# A nanobody against a Streptomyces HTH hxlR-type domain-containing protein

Target, the HTH hxlR-type domain-containing protein from Streptomyces: MTSKRAKDLNVCGVTAAIAVIDGKWKTSLLWLLESGPHRPAELRRRLPGLSEKVLTQALREMEADGLVHREVHDVLPLKTVYSLTSFGRELSEALAPLSDWGHRRLDRLAAS

Starting nanobody, numbered sequentially rather than by an antibody scheme: EVQLVESGGGLVQAGGSLRLSCVASGITIEGRAMAWYRQPPGNERDWVATIKRGITEYADSVKGRFTVSRDNAKNTLYLQMNSLEPEDTATYYCWDSKSTIWGQGTLVTVSS

Modelled complex:
């Protein structure tokens, strides 16, 4: 039920894409995971201010949206590792021009 | 068949330098996100450095000391390691984002 899929996704592809990166941390998580597989503790170290609870929820939502894959290793110590799926990597690549535009916006703001 | 082969590891004194190589076959490395990881003895494999879309990223523990680069003509990824510390002792692995393949690793031992 909590999926927004049925109500807004038939309007615009940009709207559909934004729906899966909604929230404070998901674009940053995509960026970090593009750099390679990470354990949750590594993601938290690279994103100061991100609590374990918020990270867990964001990753769960991203997994449900098909963007990340979770592996659980049963070697000791046990660990969970997250990585991008092919679909998640496609989205990350699609965001690169938008990131470039955003950096130019930040430059304009700094100059004013 | 995709294959990544690391080399250049060895024993070095603290403060010394090494350059690791990762020769790729079955893929062309130009333009791909590729990374170096390391696994200290008895510990988890940790992210070290990534080269992606014209930028490089480094773990805080190696920033300023390590440099990732690639030579497209040789299809080889490099990790230049300077100012080595005993804590850098690990097996170093190369990783390719698209194939998700790991190399077999090369051991670096840094002695006091």
């Amino acid at each position: 039920m909590t999926s927004k899929r049925a109500k807004d996704l038939n309007v615009c592809g940009v709207t559909a894409a934004i729906a899966v990166i909604d929230g404070k941390w998901k674009t940053s998580l995509l960026w970090l995971l593009e750099s390679g597989p990470h354990r949750p503790a590594e993601l938290r170290r690279r994103l100061p201010g991100l609590s374990e609870k918020v990270l867990t929820q964001a990753l769960r939502e991203m997994e449900a949206d098909g963007l990340v894959h979770r592996e659980v290793h049963d070697v000791l110590p046990l660990k969970t590792v997250y990585s991008l799926t092919s679909f998640g990597r496609e989205l990350s690549e699609a965001l690169a021009p938008l990131s470039d535009w955003g950096h130019r916006r930040l430059d304009r703001l700094a100059a004013s | 068949e995709v294959q990544l082969v690391e080399s250049g590891g060895g024993l070095v004194q603290a403060g010394g330098s090494l350059r690791l190589s990762c020769v790729a076959s079955g893929i062309t490395i130009e333009g791909r996100a590729m990374a170096w990881y390391r696994q200290p003895p008895g510990n988890e494999r940790d992210w070290v450095a990534t080269i992606k879309r014209g930028i490089t990223e480094y773990a805080d523990s190696v920033k300023g000391r390590f440099t990732v680069s690639r030579d497209n003509a040789k299809n080889t990824l490099y990790l230049q390691m300077n100012s080595l510390e005993p804590e850098d002792t690990a097996t170093y692995y190369c990783w390719d984002s698209k194939s998700t393949i790991w190399g077999q690793g090369t051991l670096v031992t840094v002695s006091s």

All structures and outcomes here were computed, and none was measured in an assay.

## The binder loops around target Trp31 and Ser35

Ala33Ser/Glu57Asp/Lys98Arg was predicted to bind far worse than its parent, the starting nanobody. Binder Glu57 had hydrogen-bonded to target Trp31 and Ser35 and formed a salt bridge with Arg46, while binder Ala33 and Lys98 only grazed the target. The shorter aspartate may have fallen short of some partners, but no reliable complex emerged, and the loss could not be assigned to one mutation.

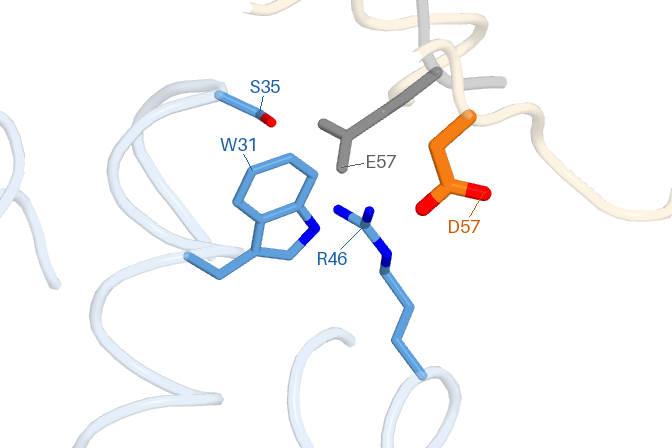
Glu57Asp beside target Trp31, Ser35 and Arg46, with the old side chain gray, the new one orange and target residues blue. Each close-up shows one of several predicted models, with close polar atoms joined by dashes; only those that persist from model to model count as bonds in the text.

Next came Ala33Tyr, which greatly worsened predicted binding. The alanine, in CDR1, had just brushed target Glu34, and with tyrosine there the nanobody could not be placed with confidence. A large ring may have been hard to accommodate in this parent.

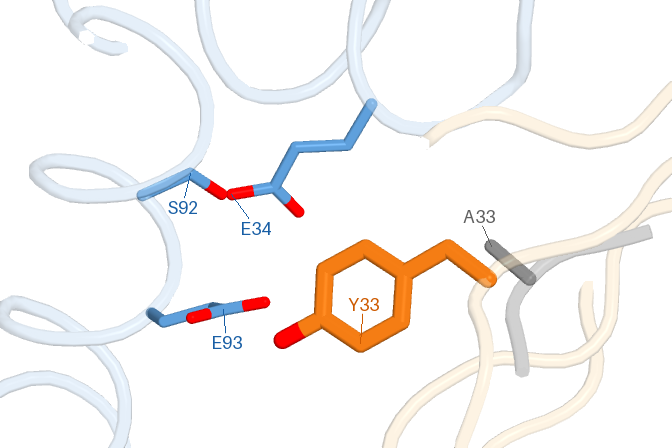
Ala33Tyr near target Glu34, Ser92 and Glu93.

When Thr50Asn was applied, modelled binding strengthened, and the variant became the parent. In CDR2, threonine had hydrogen-bonded to the backbone of target Ser35, whereas asparagine bonded to its side chain. Binder Glu57 gave up its own bond to that serine, but binder Tyr37 and Trp95 gained contact with it, and binder Arg53 settled against target Trp31. The longer amide appeared to allow a better arrangement around the serine.

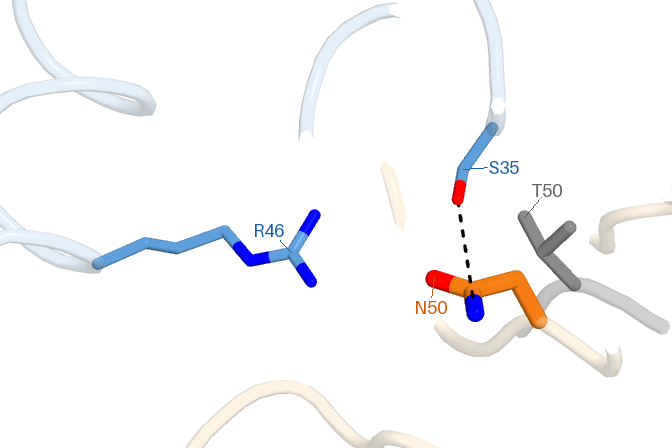
Thr50Asn with target Ser35 and Arg46.

The predicted effect of Lys52Val/Ile55Leu/Thr100Leu, judged against the new parent, was a large reduction in binding. Binder Lys52 had lain against target Trp31 and Glu34, hydrogen-bonding to the Trp31 backbone and to Ser35. Binder Ile55 had also touched Trp31, and binder Thr100 had met target Arg89. A valine side chain cannot make lysine's hydrogen bonds, one possible reason why no dependable binding mode remained.

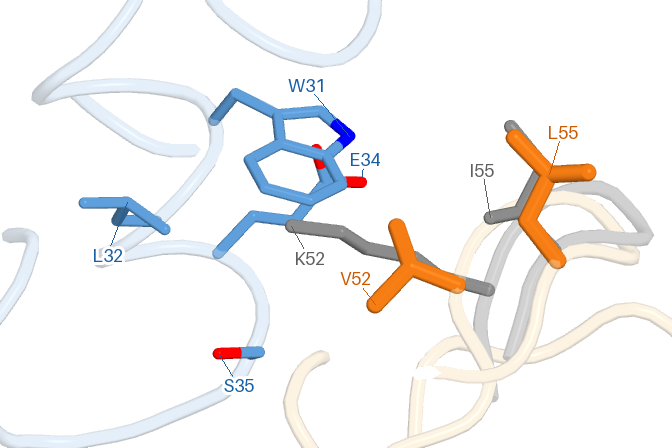
Lys52Val/Ile55Leu with target Trp31, Leu32, Glu34 and Ser35.

## The target turn from Ser35 to Pro37

With Trp95Phe, predicted binding went up, and the mutation was carried forward. Both rings, at the base of CDR3, covered target Ser35, Gly36 and Pro37, so the differences lay nearby. Binder Ser97 gained hydrogen bonds to target Arg89 and the Glu34 backbone, and binder Lys98 came to rest on Arg89, although binder Tyr37 and Lys52 lost their bonds to Ser35. The smaller ring may have let CDR3 sit closer.

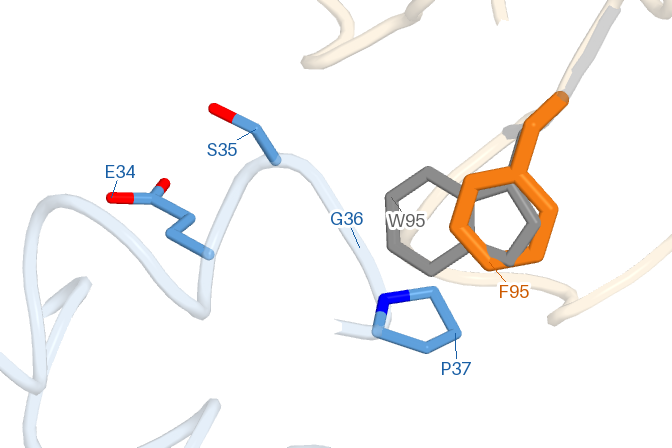
Trp95Phe against target Glu34, Ser35, Gly36 and Pro37.

The Ala35Gly variant lost much of its predicted affinity. This CDR1 alanine had made only glancing contact with target Ser35. Glycine made no lasting contact, while binder Ser97 newly touched that serine. These small shifts did not explain so large a loss, though glycine may have loosened the nanobody's own structure.

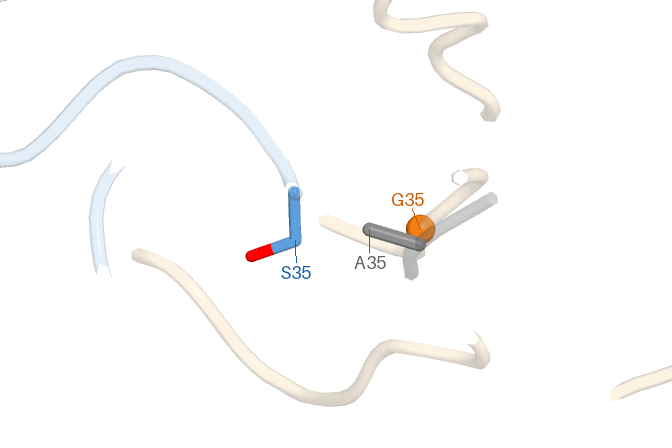
Binder Ala35Gly beside target Ser35.

For Arg53Ala/Ile55Pro/Phe95Leu, the prediction was far worse binding, with no convincing complex. In the parent, Arg53 had lain against target Trp31 and Ala96, Ile55 against Trp31, and Phe95 over the turn. The variant removed a long side chain, constrained the CDR2 backbone and gave up an aromatic ring, any of which could have mattered.

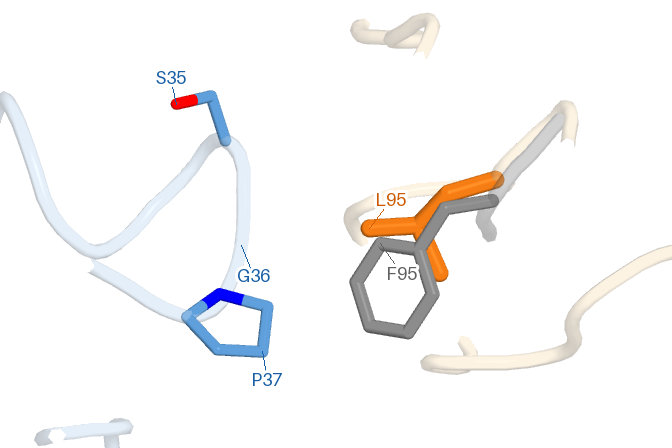
Phe95Leu against target Ser35, Gly36 and Pro37.

## Target Trp31, Arg46 and the neighboring turn

Glu57Asp, taken alone, worsened predicted binding. Aspartate kept the salt bridge with target Arg46 but lost both the hydrogen bond and the close contact with target Trp31. New links from binder Asn50 to target Arg46 and from binder Arg53 to target Asp100 did not compensate. Since the charge was unchanged, glutamate's extra methylene probably supplied the reach to serve both partners.

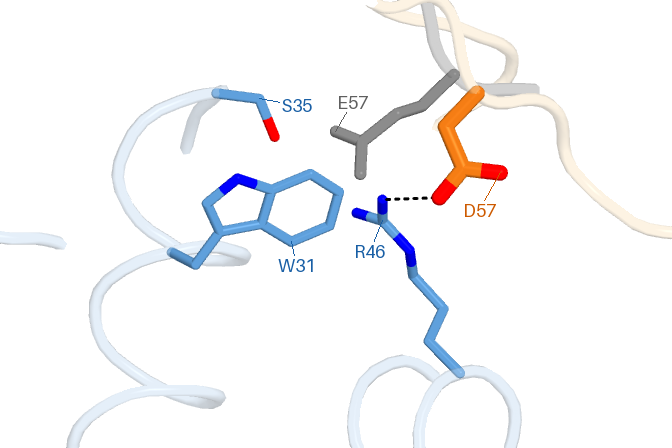
Glu57Asp with target Trp31, Ser35 and Arg46.

When Asn50Tyr was introduced, computed binding weakened sharply. The tyrosine pressed against target Trp31 and Ser35 but lacked asparagine's hydrogen bond to the serine. Binder Lys52 and Ile55 no longer lay against Trp31, and binder Lys98 left target Arg89. The ring seemed to displace useful neighbors, a cost that a new salt bridge between binder Glu44 and target Lys79 did not repay.

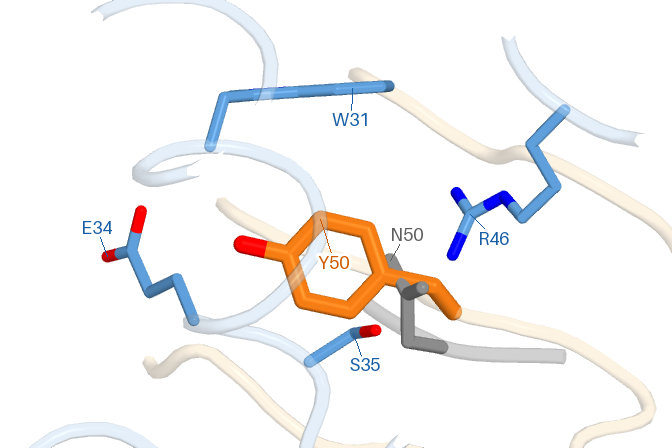
Asn50Tyr among target Trp31, Glu34, Ser35 and Arg46.

The modelled effect of Phe95Val on binding was a large reduction, leaving no trustworthy pose. Phenylalanine had spanned target Ser35, Gly36 and Pro37. Glycine and proline offer a shallow surface suited to a flat ring, and the short, branched valine probably could not cover it.

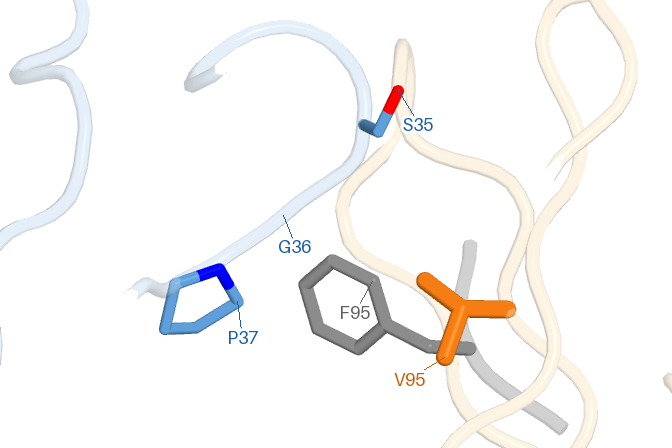
Phe95Val against target Ser35, Gly36 and Pro37.

With Asn50Ser/Arg53Tyr/Ile55Glu, predicted binding went down. Binder Ser50 kept the hydrogen bond to target Ser35 but no longer fitted snugly against it. Binder Tyr53 stayed on target Trp31 and exchanged contact with Ala96 for a hydrogen bond and contact with Glu34, while binder Glu55 still touched Trp31. Looser packing, or a charge in place of a hydrophobic group beside the indole, might account for the decline.

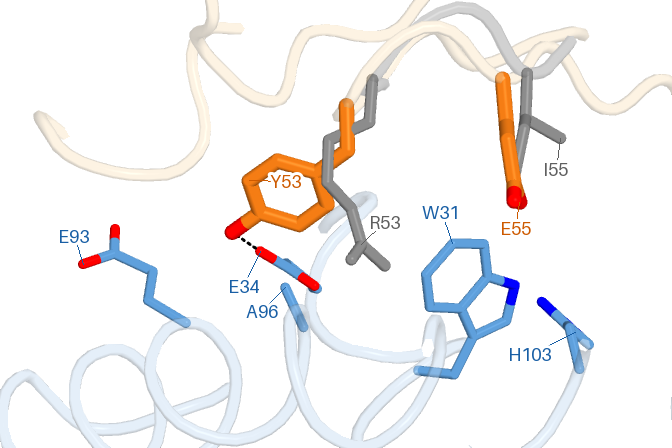
Arg53Tyr/Ile55Glu with target Trp31, Glu34, Glu93, Ala96 and His103.

## CDR3 and target Arg89

The Arg53Glu/Ser97His/Lys98Met variant suffered a large loss of predicted affinity and had no well-defined bound position. Binder Ser97 had linked the target's Glu34 backbone and Arg89 through hydrogen bonds, with binder Lys98 lying against that arginine. Histidine may have been too bulky there. Replacing binder Arg53, which had touched target Trp31 and Ala96, also risked setting an acid near target Glu34, and these effects could not be separated.

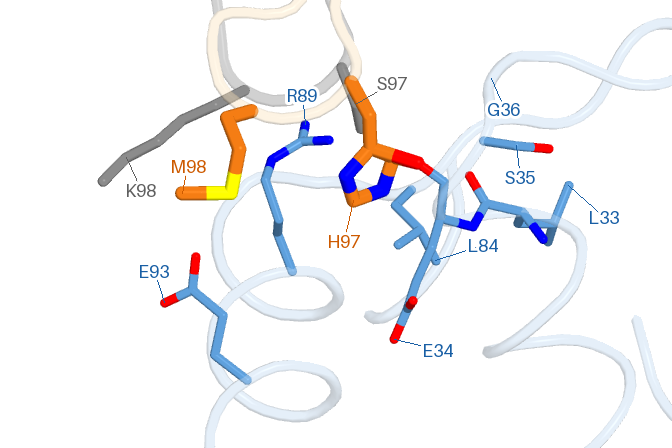
Ser97His/Lys98Met near target Glu34, Ser35, Arg89 and Glu93.

For Lys98Arg alone, the call was no real difference in predicted binding, and the parent kept lysine. Arginine preserved the contact with target Arg89 and added a salt bridge to target Glu93, while binder Lys52 regained its bond to target Ser35. Surface salt bridges often yield little because both charges must shed water, which may have applied here.

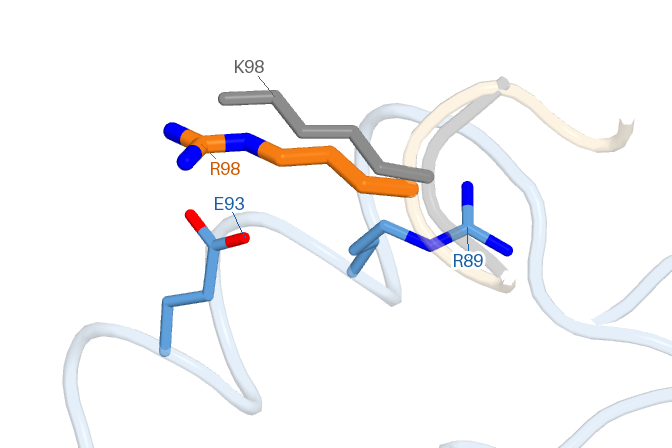
Lys98Arg with target Arg89 and Glu93.

Then came Asn50Leu/Glu57Gln/Ser97Ala, which made predicted binding far worse and gave no reliable complex. Leucine removed the group that had bonded to target Ser35, glutamine the charge paired with target Arg46, and alanine the hydroxyl beside target Glu34 and Arg89. The result suggested that this polar network mattered, without ranking its parts.

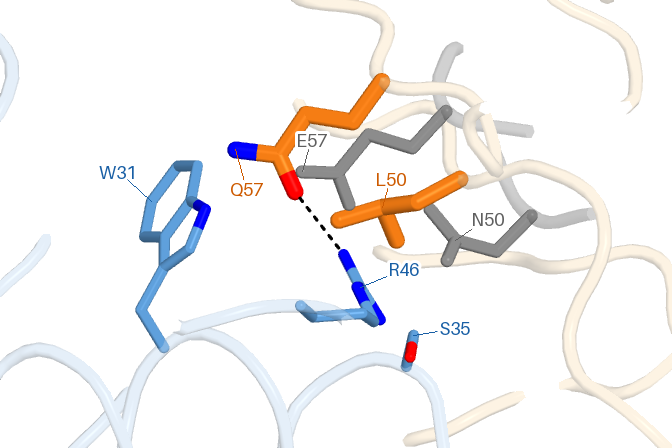
Asn50Leu/Glu57Gln with target Trp31, Ser35 and Arg46.

When Ser97Tyr was applied, modelled binding weakened greatly, and the nanobody's placement became uncertain. The serine had bonded to the target's Glu34 backbone and, through both its main chain and its side chain, to Arg89. Tyrosine also carries a hydroxyl, but at the far end of a ring that was probably too large for this gap.

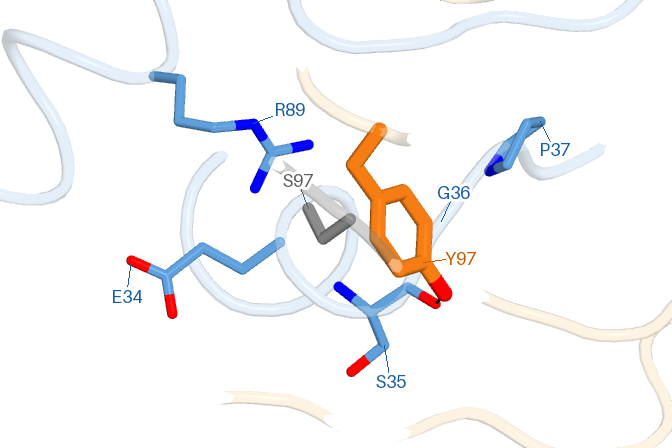
Ser97Tyr among target Glu34, Ser35, Gly36, Pro37 and Arg89.

## The surface around target Glu34 and Ser35

The effect of Glu30Ser/Asn50Asp/Phe95Tyr on predicted binding was an improvement, and the variant became the parent. Binder Asp50 kept the hydrogen bond and close fit with target Ser35 and added a salt bridge to target Arg46. Binder Tyr95 covered target Gly36 and Pro37 but no longer Ser35, and binder position 30 had no lasting contact before or after. Binder Lys52 bonded to Ser35 again, though it neared the like-charged Arg46, and binder Glu57 lay less closely on target Trp31. The new salt bridge was a plausible source of the gain, but no variant isolated it.

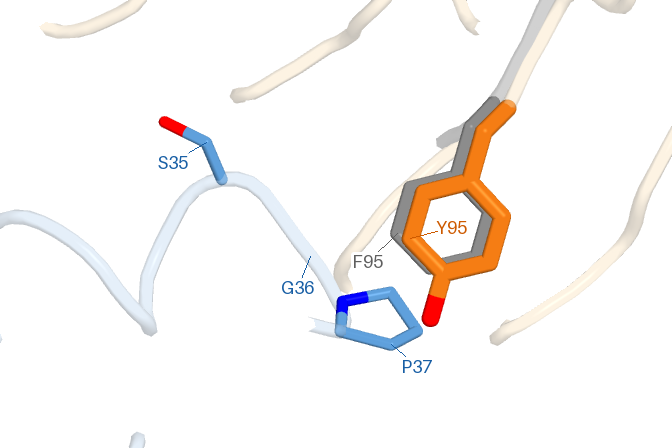
Phe95Tyr with target Ser35, Gly36 and Pro37.

With Ala33Phe/Arg53Asn/Ile55Phe, predicted binding fell steeply. In this parent, Arg53 had touched target Trp31 and Ala96, paired with Glu34 and hydrogen-bonded to the Ser92 backbone, while Ile55 rested on Trp31. Neither replacement held a steady contact. Binder Phe33 did lie against target Glu34, but this apparently could not offset what CDR2 had given up.

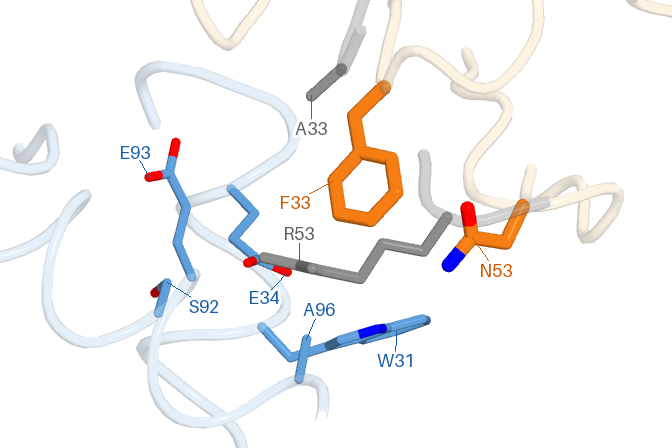
Ala33Phe/Arg53Asn with target Trp31, Glu34, Ser92, Glu93 and Ala96.

## The whole interface

The best design differed from the start by Glu30Ser/Thr50Asp/Trp95Tyr and was predicted to bind far better, with a confidently modelled interface.

Final nanobody: EVQLVESGGGLVQAGGSLRLSCVASGITISGRAMAWYRQPPGNERDWVADIKRGITEYADSVKGRFTVSRDNAKNTLYLQMNSLEPEDTATYYCYDSKSTIWGQGTLVTVSS

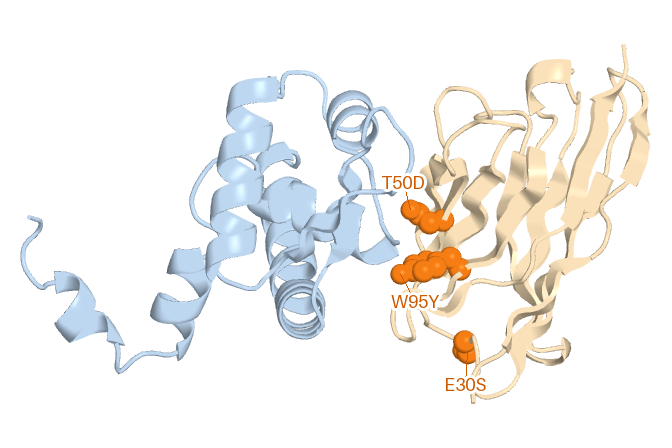
The final complex, with the target pale blue, the binder pale orange and the side chains changed by Glu30Ser/Thr50Asp/Trp95Tyr as orange spheres.

The predictions favored an aromatic ring at binder position 95 over target Gly36 and Pro37. Phenylalanine outperformed tryptophan and valine, and tyrosine served in the best design. Position 50 suited a compact polar side chain that both bonded to and fitted against target Ser35, either asparagine or an aspartate that also reached target Arg46. Position 57 favored the full length of glutamate, bridging target Trp31 and Arg46, and position 97 a small serine between target Glu34 and Arg89. Position 98 accepted lysine or arginine.

Binder Lys52, Arg53 and Ile55 gathered around target Trp31, and every variant that altered them fared worse, although none was changed alone. The framework, never mutated, also carried part of the interface: binder Tyr37 and Trp102 met target Pro37, binder Glu44 met target His73 and Lys79, binder Asp46 paired with target Arg39, and binder Trp47 lay against target His38 and Arg46.

In the binder, the predictions disfavored tyrosine at positions 33, 50 and 97, glycine at 35, a shortened acid at 57 and loss of the ring at 95. Overall, they favored side chains sized to preserve the hydrogen bonds around target Trp31 and Ser35, with a flat ring covering the adjacent turn.